# Reading the interface of a minibinder against UPF0225 protein CMN27_03935

The binder covers a surface of CMN27_03935, a UPF0225 protein from Gammaproteobacteria, where strands bearing nonpolar side chains lie between loops rich in aspartate. It is an 80-residue minibinder that meets this surface mainly through its second helix.

Target sequence: MGDPNGVPRLRACPIRATISDPCSIAFPDVNCPCQSGAPYDDCCAPYHRGTSAPTPEALMRARYSAYALGDAAYVKASWHPDTRPHTLDLPADDRWLGLDVISSDAQADTGHVHFRAICRDDDGFAMLEERSRFLRERGQWFYLDGDHAVRALKPGRNDPCPCNSGRKFKKCCAA

Starting binder sequence: SFNFNFEFKPEFMQDPEYRKLAQKYQRLARKYNKLMKKVAKKGPENMTIEEKQEKQQLKFDLFQTTLKILQRERRLEKMQ

A model of the two together, with the target as the first chain:
Amino acid sequence: MGDPNGVPRLRACPIRATISDPCSIAFPDVNCPCQSGAPYDDCCAPYHRGTSAPTPEALMRARYSAYALGDAAYVKASWHPDTRPHTLDLPADDRWLGLDVISSDAQADTGHVHFRAICRDDDGFAMLEERSRFLRERGQWFYLDGDHAVRALKPGRNDPCPCNSGRKFKKCCAA
Amino acid sequence: SFNFNFEFKPEFMQDPEYRKLAQKYQRLARKYNKLMKKVAKKGPENMTIEEKQEKQQLKFDLFQTTLKILQRERRLEKMQ
Repeated sequence: MGDPNGVPRLRACPIRATISDPCSIAFPDVNCPCQSGAPYDDCCAPYHRGTSAPTPEALMRARYSAYALGDAAYVKASWHPDTRPHTLDLPADDRWLGLDVISSDAQADTGHVHFRAICRDDDGFAMLEERSRFLRERGQWFYLDGDHAVRALKPGRNDPCPCNSGRKFKKCCAA
Repeated sequence: SFNFNFEFKPEFMQDPEYRKLAQKYQRLARKYNKLMKKVAKKGPENMTIEEKQEKQQLKFDLFQTTLKILQRERRLEKMQ
């Protein structure tokens, strides 16, 4: 017997289940961390397993999901070799819970994605906004770089929850 | 672009963890500013691969440090 709304699984892995919890891997129809609305196994998992992402947006979503799952190897491998950091340690306590892709485009071998992402800790929320650039080489998209800003986010009790559950903050992440 | 001119809250500088994070941020920001000054002189189209990788490493480390600072600020605000 699932929740009263007929879906027995975690939707976007609730804050209490943490992103590091592999619940999305164990249940193929659990929503992808990138919040595309598709199950992980039908969304970002193929890219994490080696399939080339077909668009800058698909790659950005796969990278976001990798951050959310703590998969530093994928984040680093999908970074263009010319701009790739030497070390990439993903802190275990970062919980990525929301993604809003504002726009994306690809022209020939260059691509751009503008997105906002929400990160949570026990004490509150931060928002990352980034305009990312991508380069395609030999049929494979790579993350090149991006211009980003980070700020604290203080949701009002009656605001839509930052986790994109569709519930008010007071009835979701603030409960 | 990434904003490396983070404004620290002076009232939190008595906290040892906040101070440690602020010092780390400042060290990273100084390295970033030194690199970007060099890049401005030679032109960004003349950046070496090593400089491009270092730029991204510093931006990533500054981003992660910023998240930690914001987290610590929120915790300290709750303790007041």

Every structure and outcome here reflects a computer prediction of the interface, not a laboratory measurement. Swaps always refer to binder residues, and each design is built on the best design so far and compared with it.

## F60Y, F63M and K78R

In the starting binder's second helix, F60 rests on target L88, F63 lies against target W96, L128, H148 and V150, and K78 pairs with target D123. Are F60Y, F63M and K78R predicted to weaken the interaction?

Result: No, the modelled interaction tightens, and all three swaps carry forward. Y60 keeps its packing and adds a hydrogen bond to the backbone of target D89. M63 touches only target H148, while binder L67 now meets target W96 and V150. R78 behaves like the lysine. The added bond and the repacking may both help, but no swap can be credited alone.

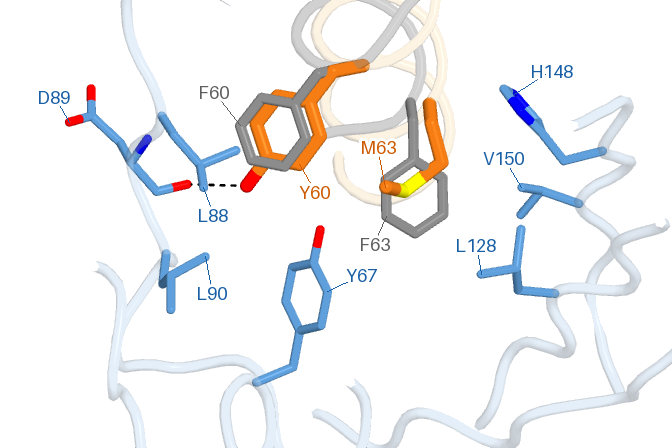
F60Y and F63M near target L88, D89 and H148, with old side chains gray, new ones orange and target residues blue. These views use one predicted model apiece and draw its polar contacts as dashes; the text counts only contacts that most of the models share.

## R74Q and R78K

Near the helix's end, binder R74 forms a salt bridge with target D121, and binder R78 forms one with target D123. What is the predicted binding outcome of R74Q with R78K?

Result: An improvement, making this the best design so far. Q74 lies against target G124 and F125 and keeps a hydrogen bond to the latter's backbone, while K78 has no lasting contact. Binder Y60, M63 and L67 gain contacts with target Y67, L128 and A126, respectively. Better seating of the helix may outweigh the lost salt bridges.

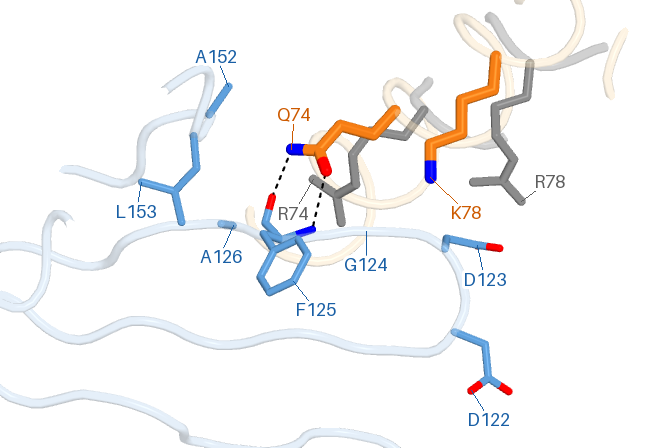
R74Q and R78K beside target D123, G124 and F125.

## Q56W and Q57H

Binder Q56 sits against target W79, T83 and D145, and its helix neighbor Q57 hydrogen-bonds to target H86 and T87. Does the Q56W and Q57H version have better predicted binding than the best design so far?

Result: No, predicted binding declines sharply, and the binder cannot be placed reliably. Tryptophan may be too bulky here, or histidine may miss the bonds that flexible glutamine makes with the loop.

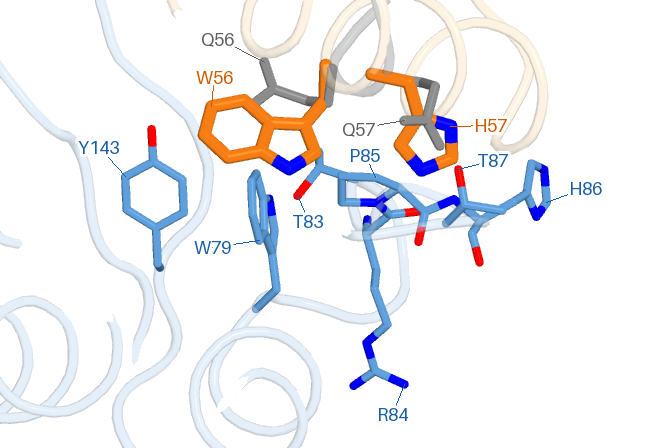
Q56W and Q57H laid onto the earlier design's pose, near target W79, T83, H86 and T87.

## I49P, L67Q and Q71N

Along the helix, I49 touches target D82, L67 covers target W96, A126 and V150, and Q71 hydrogen-bonds to the backbone of target C119. What do I49P, L67Q and Q71N do to the computed strength of the complex?

Result: They weaken it greatly in the model, leaving no trustworthy pose. Any of them could contribute: proline can disturb a helix, glutamine puts a polar group on a nonpolar patch, and asparagine shortens the reach to the target backbone.

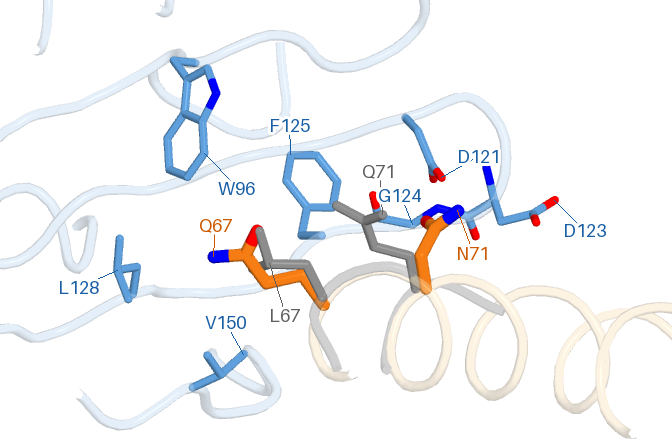
Q71N and L67Q laid onto the earlier design's pose, near target W96, D121, F125 and V150.

## K59D, L67D and K68R

In mid-helix, K59 hydrogen-bonds to the backbone of target G146, L67 covers the patch around target W96, and K68 pairs with target D93, D94 and D121. Are K59D, L67D and K68R expected to weaken the interaction?

Result: Yes, the predicted interaction is far weaker, and the bound arrangement is uncertain. K68R preserves charge, so the aspartates are likelier causes. Both add negative charge near an acidic surface, and D67 would bury it against nonpolar groups.

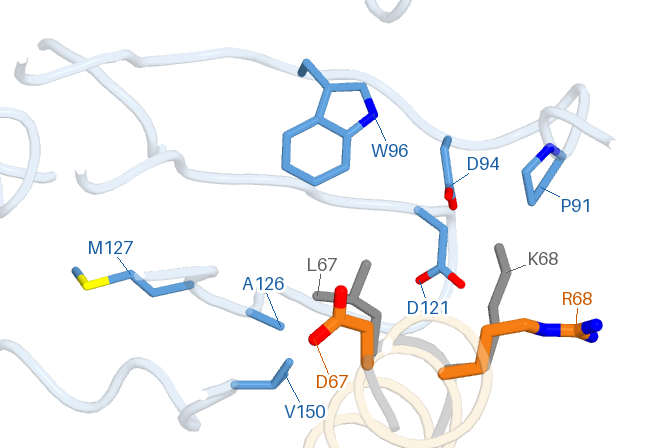
L67D and K68R laid onto the earlier design's pose, near target D94, W96, D121 and V150.

## K52R, Q56I and Q71I

Binder K52 only grazes target D82 and T83, while Q56 rests on target W79, T83 and D145. Farther along the helix, Q71 bonds to target C119 and lies against the nearby turn. What binding outcome is predicted for K52R, Q56I and Q71I?

Result: A large reduction, with no dependable pose to inspect. Isoleucine branches close to the backbone and has no side-chain hydrogen bonding, so it may fit poorly at either glutamine site.

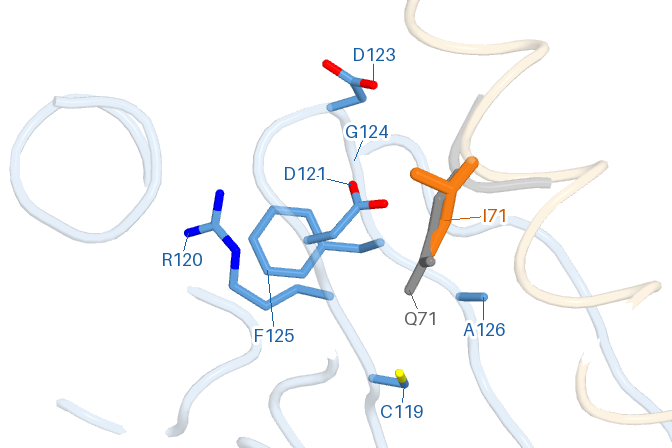
Q71I among target C119, D121, G124 and F125.

## Q64F and Q71K

Binder Q64, in mid-helix, touches target P91, and binder Q71 bonds to the backbone of target C119. Compared with the best design so far, do Q64F and Q71K improve predicted binding?

Result: No, predicted binding is on a par, and neither swap is kept. F64 contacts target Y67, P91 and W96, and K71 forms salt bridges with target D94 and D121. Losses may offset these gains: the backbone bond disappears, binder L67 leaves target W96 and A126, and binder K68 loses target D94.

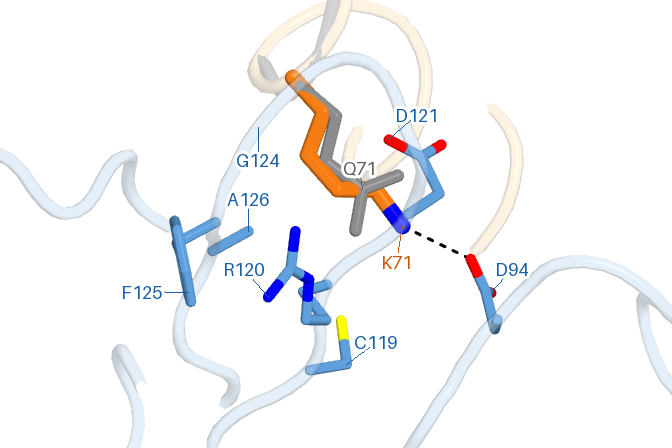
Q71K near target D94, C119 and D121.

## Q53Y

Early in the helix, Q53 hydrogen-bonds to target H86 and the backbone of target P81, and touches target T83. What does Q53Y do to the modelled strength of the complex?

Result: It weakens the predicted complex severely, and no reliable placement emerges. Here a single swap is responsible. The target loop probably accommodates a slim amide but not a large, rigid ring.

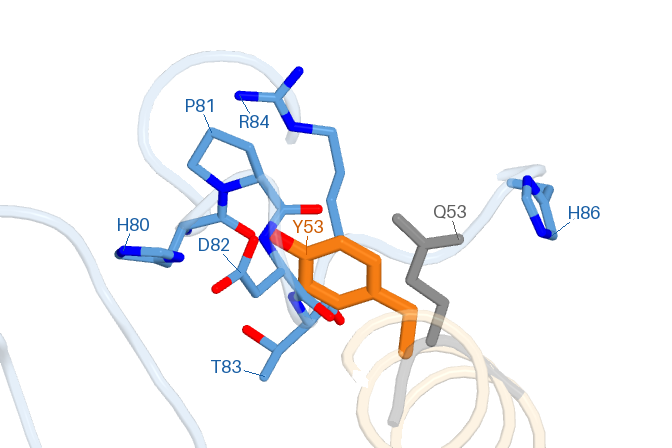
Q53Y laid onto the earlier design's pose, near target P81, T83 and H86.

## M63K

At the center of the interface, binder M63 lies on target strand residues L128 and H148. Is M63K predicted to weaken the interaction?

Result: Yes, the computed interaction is much weaker. K63 forms a salt bridge with target E130 and still touches target H148, but the binder shifts. Binder K59, Q64 and L67 lose contact with target H148, P91 and A126, respectively. The new charge pair apparently cannot repay the disturbed packing.

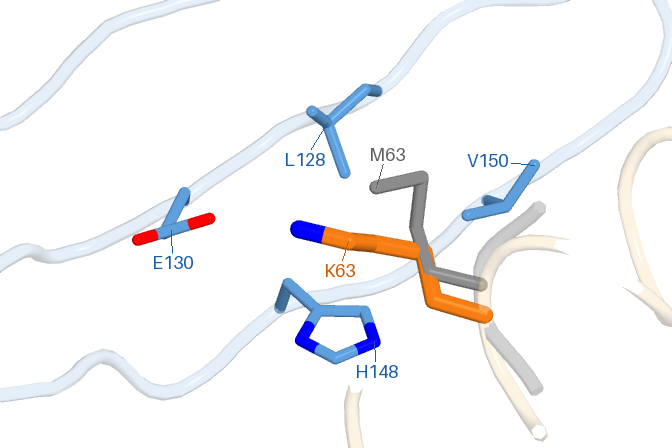
M63K near target L128, E130, H148 and V150.

## K52M, Q53F and R75P

Binder K52 brushes target D82 and T83, and Q53 bonds to target P81 and H86. Late in the helix, R75 bonds to the backbone of target D122 and D123 and forms a salt bridge with the latter. What is the expected binding outcome of K52M, Q53F and R75P?

Result: A steep reduction, without a credible pose. Phenylalanine probably shares tyrosine's difficulty at position 53, while proline removes a charge and may distort the helix.

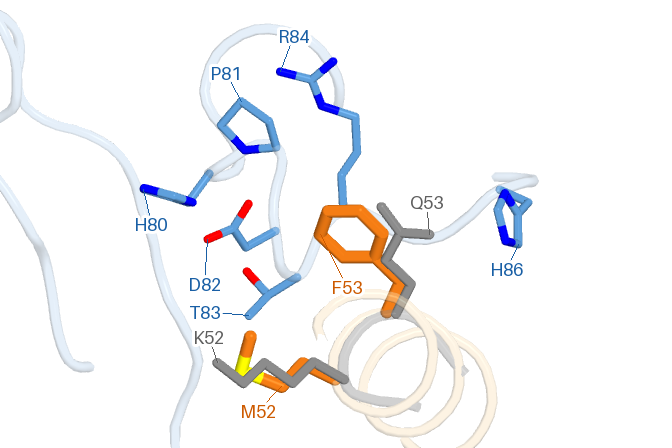
Q53F and K52M laid onto the earlier design's pose, near target P81, D82, T83 and H86.

## I49R, K59R and R75V

Binder I49 touches target D82, K59 meets target G146 and H148, and R75 holds target D122 and D123. Does the version with I49R, K59R and R75V improve on the predicted binding of the best design so far?

Result: No, predicted binding falls a long way. R49 gains a salt bridge with target D82, and R59 keeps the lysine's contacts. V75 still touches target D123 but loses the hydrogen bonds and salt bridge. That loss is the likeliest cause, although the swap is not tested alone.

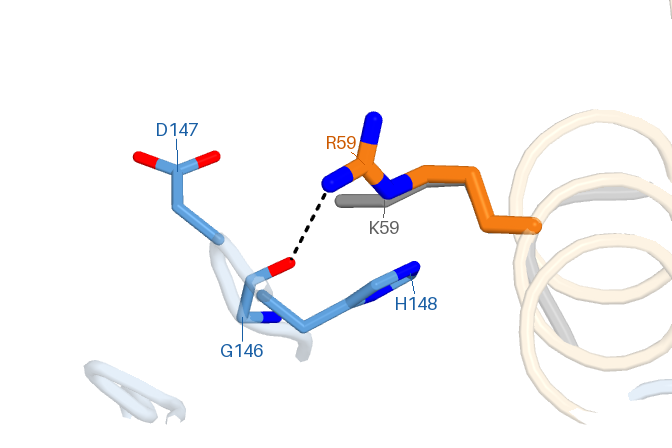
K59R beside target G146, D147 and H148.

## K52I, Y60L and Q74K

Binder K52 skims target D82 and T83. Y60 rests on target Y67 and L88 and bonds to the backbone of target D89, while Q74 bonds to that of target F125. What do K52I, Y60L and Q74K do to the predicted strength of the complex?

Result: They weaken it in the model. I52 touches target T83, L60 trades the tyrosine's contacts for target P85, and K74 bonds to the backbone of target L153 instead. Binder Q56 and Q64 gain backbone bonds, but binder Q53 loses its bond to target H86. Losing the tyrosine's ring and hydroxyl plausibly contributes.

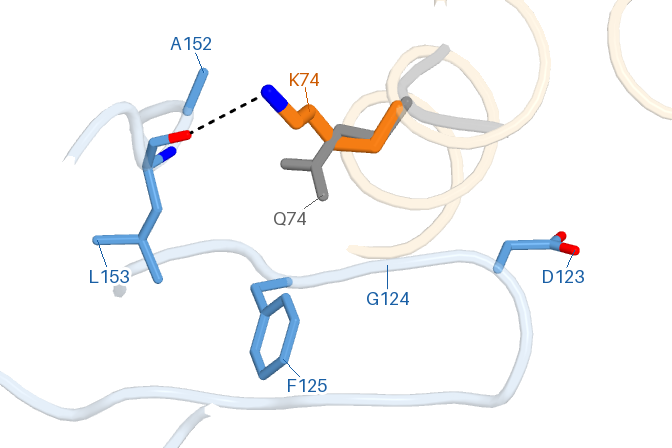
Q74K near target G124, F125 and L153.

## F2Q

F2, in the binder's N-terminal loop, has no stable target contact in the best design so far. Is F2Q expected to weaken the interaction?

Result: No, the predicted interaction tightens, and F2Q carries forward. Q2 lies against target D147 and H148, hydrogen-bonding to the histidine's backbone and side chain. Binder K59 exchanges its contact with target H148 for a salt bridge with target D147. The amide seems to secure the loop through bonds that a phenyl ring cannot make.

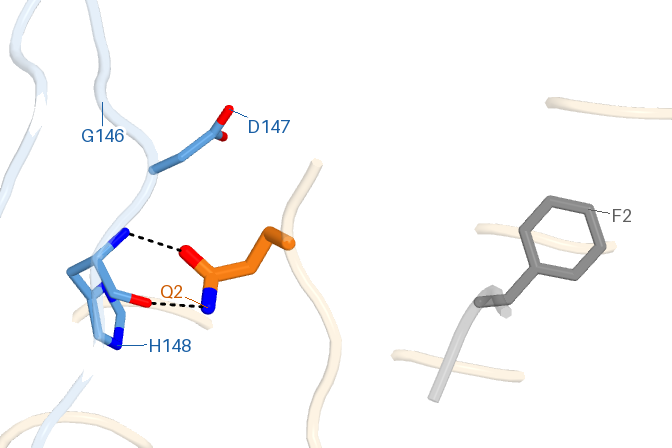
F2Q near target G146, D147 and H148, with the old binder laid onto the new pose.

## K59T

Binder K59 now pairs with target D147 as well as bonding to the backbone of target G146. What binding outcome is computed for K59T?

Result: No meaningful shift, so lysine stays. T59 loses both interactions and only grazes target H148. They may be worth little because water competes well for such polar groups.

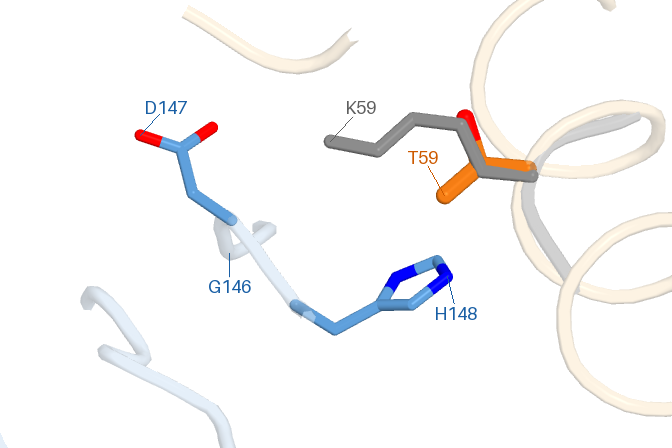
K59T beside target G146, D147 and H148.

## Q71K

Binder Q71 bonds to the backbone of target C119 and lies against target R120, D121, G124 and F125. Does Q71K alone improve predicted binding over the best design so far?

Result: No, predicted binding is about level, and glutamine stays. K71 gives up the backbone bond and pairs with target D94 and D121, while binder K68 loses target D93 and D94. The two lysines may compete for one acidic cluster, leaving little net gain.

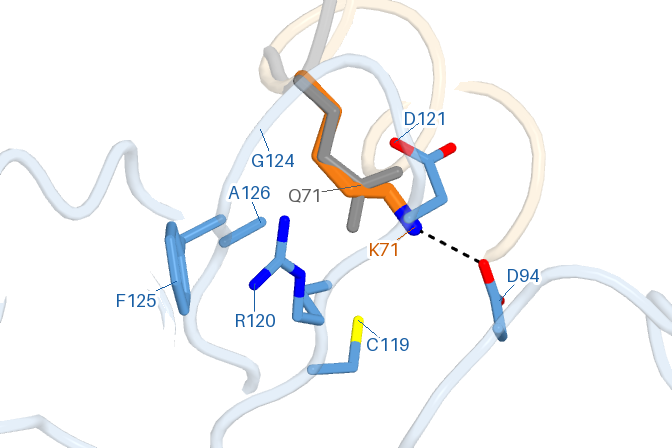
Q71K among target D94, C119, R120 and D121.

## M63I and R75S

Binder M63 rests on target L128 and H148, and binder R75 engages target D122 and D123. What do M63I and R75S do to the computed strength of the complex?

Result: They weaken the modelled complex. I63 touches only target H148. S75 hydrogen-bonds to target D123 but cannot form a salt bridge, and binder F4, K59 and Q64 also lose contacts. Shorter reach at position 63, lost charge at 75, or both could explain the decline.

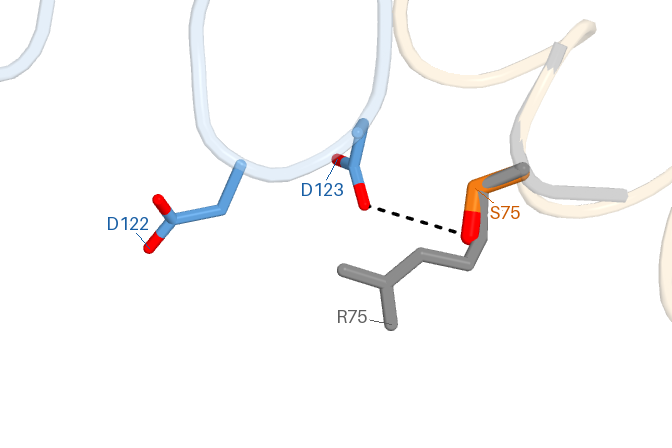
R75S beside target D122 and D123.

## S1K, K59T and Q74F

At the binder's N-terminus, S1 just brushes target D147. On the helix, K59 engages target G146 and D147, and Q74 bonds to the backbone of target F125 and L153. Are S1K, K59T and Q74F predicted to weaken the interaction?

Result: No, the modelled interaction is essentially unaffected, and the swaps are not kept. K1 and T59 make only glancing contact. F74 lies on target G124 and F125 without the hydrogen bonds, which suggests that packing can suffice there.

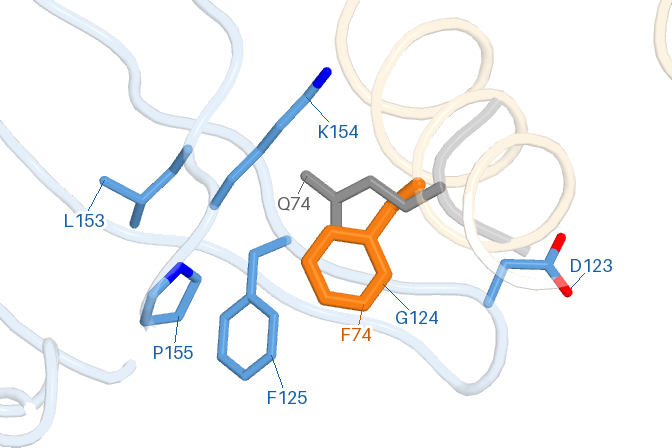
Q74F near target G124, F125 and L153.

## What this target wants from a binder

The best design overall is the one made with F2Q. It differs from the start by F2Q, F60Y, F63M and R74Q, with position 78 back to lysine. Its predicted binding is far better than the start's, and its interface is modelled with confidence.

Final binder sequence: SQNFNFEFKPEFMQDPEYRKLAQKYQRLARKYNKLMKKVAKKGPENMTIEEKQEKQQLKYDLMQTTLKILQREQRLEKMQ

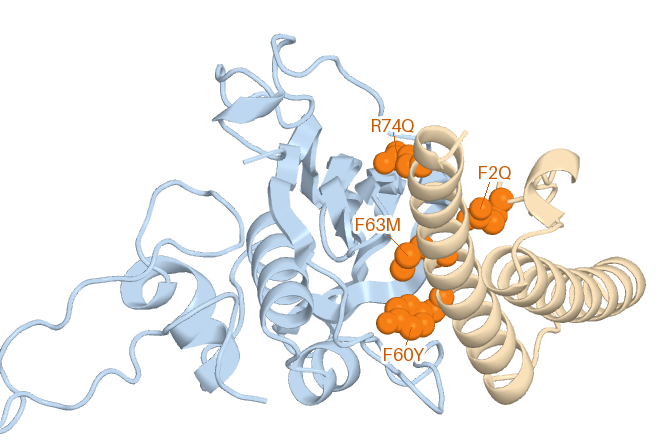
The final complex, with the target pale blue, the binder pale orange and side chains that differ from the start as orange spheres.

The predictions favor a helix with a nonpolar center and polar flanks. Binder M63 and L67 cover the target's strands, while Y60 offers both a ring for packing and a hydrogen bond to the target backbone. On one flank, glutamines at binder positions 53, 56 and 57 fit the target loop from P81 to T87. On the other, binder K68 and R75 meet target aspartates, and position 71 takes a long polar side chain, either glutamine or lysine. Binder position 74 does well with uncharged glutamine and appears to tolerate phenylalanine. Outside the helix, glutamine at position 2 is favored for bonding to target H148.

The predictions disfavor an aromatic ring at binder position 53 and lysine at 63, each shown by a single swap. Grouped swaps suggest, less firmly, avoiding polar or acidic residues at 67, bulky or branched ones at 56, shorter ones at 71, leucine at 60, proline in the helix and the loss of R75. Salt bridges alone are a poor guide: the one at binder position 59 is dispensable, and new ones bring no predicted benefit here when they displace existing contacts.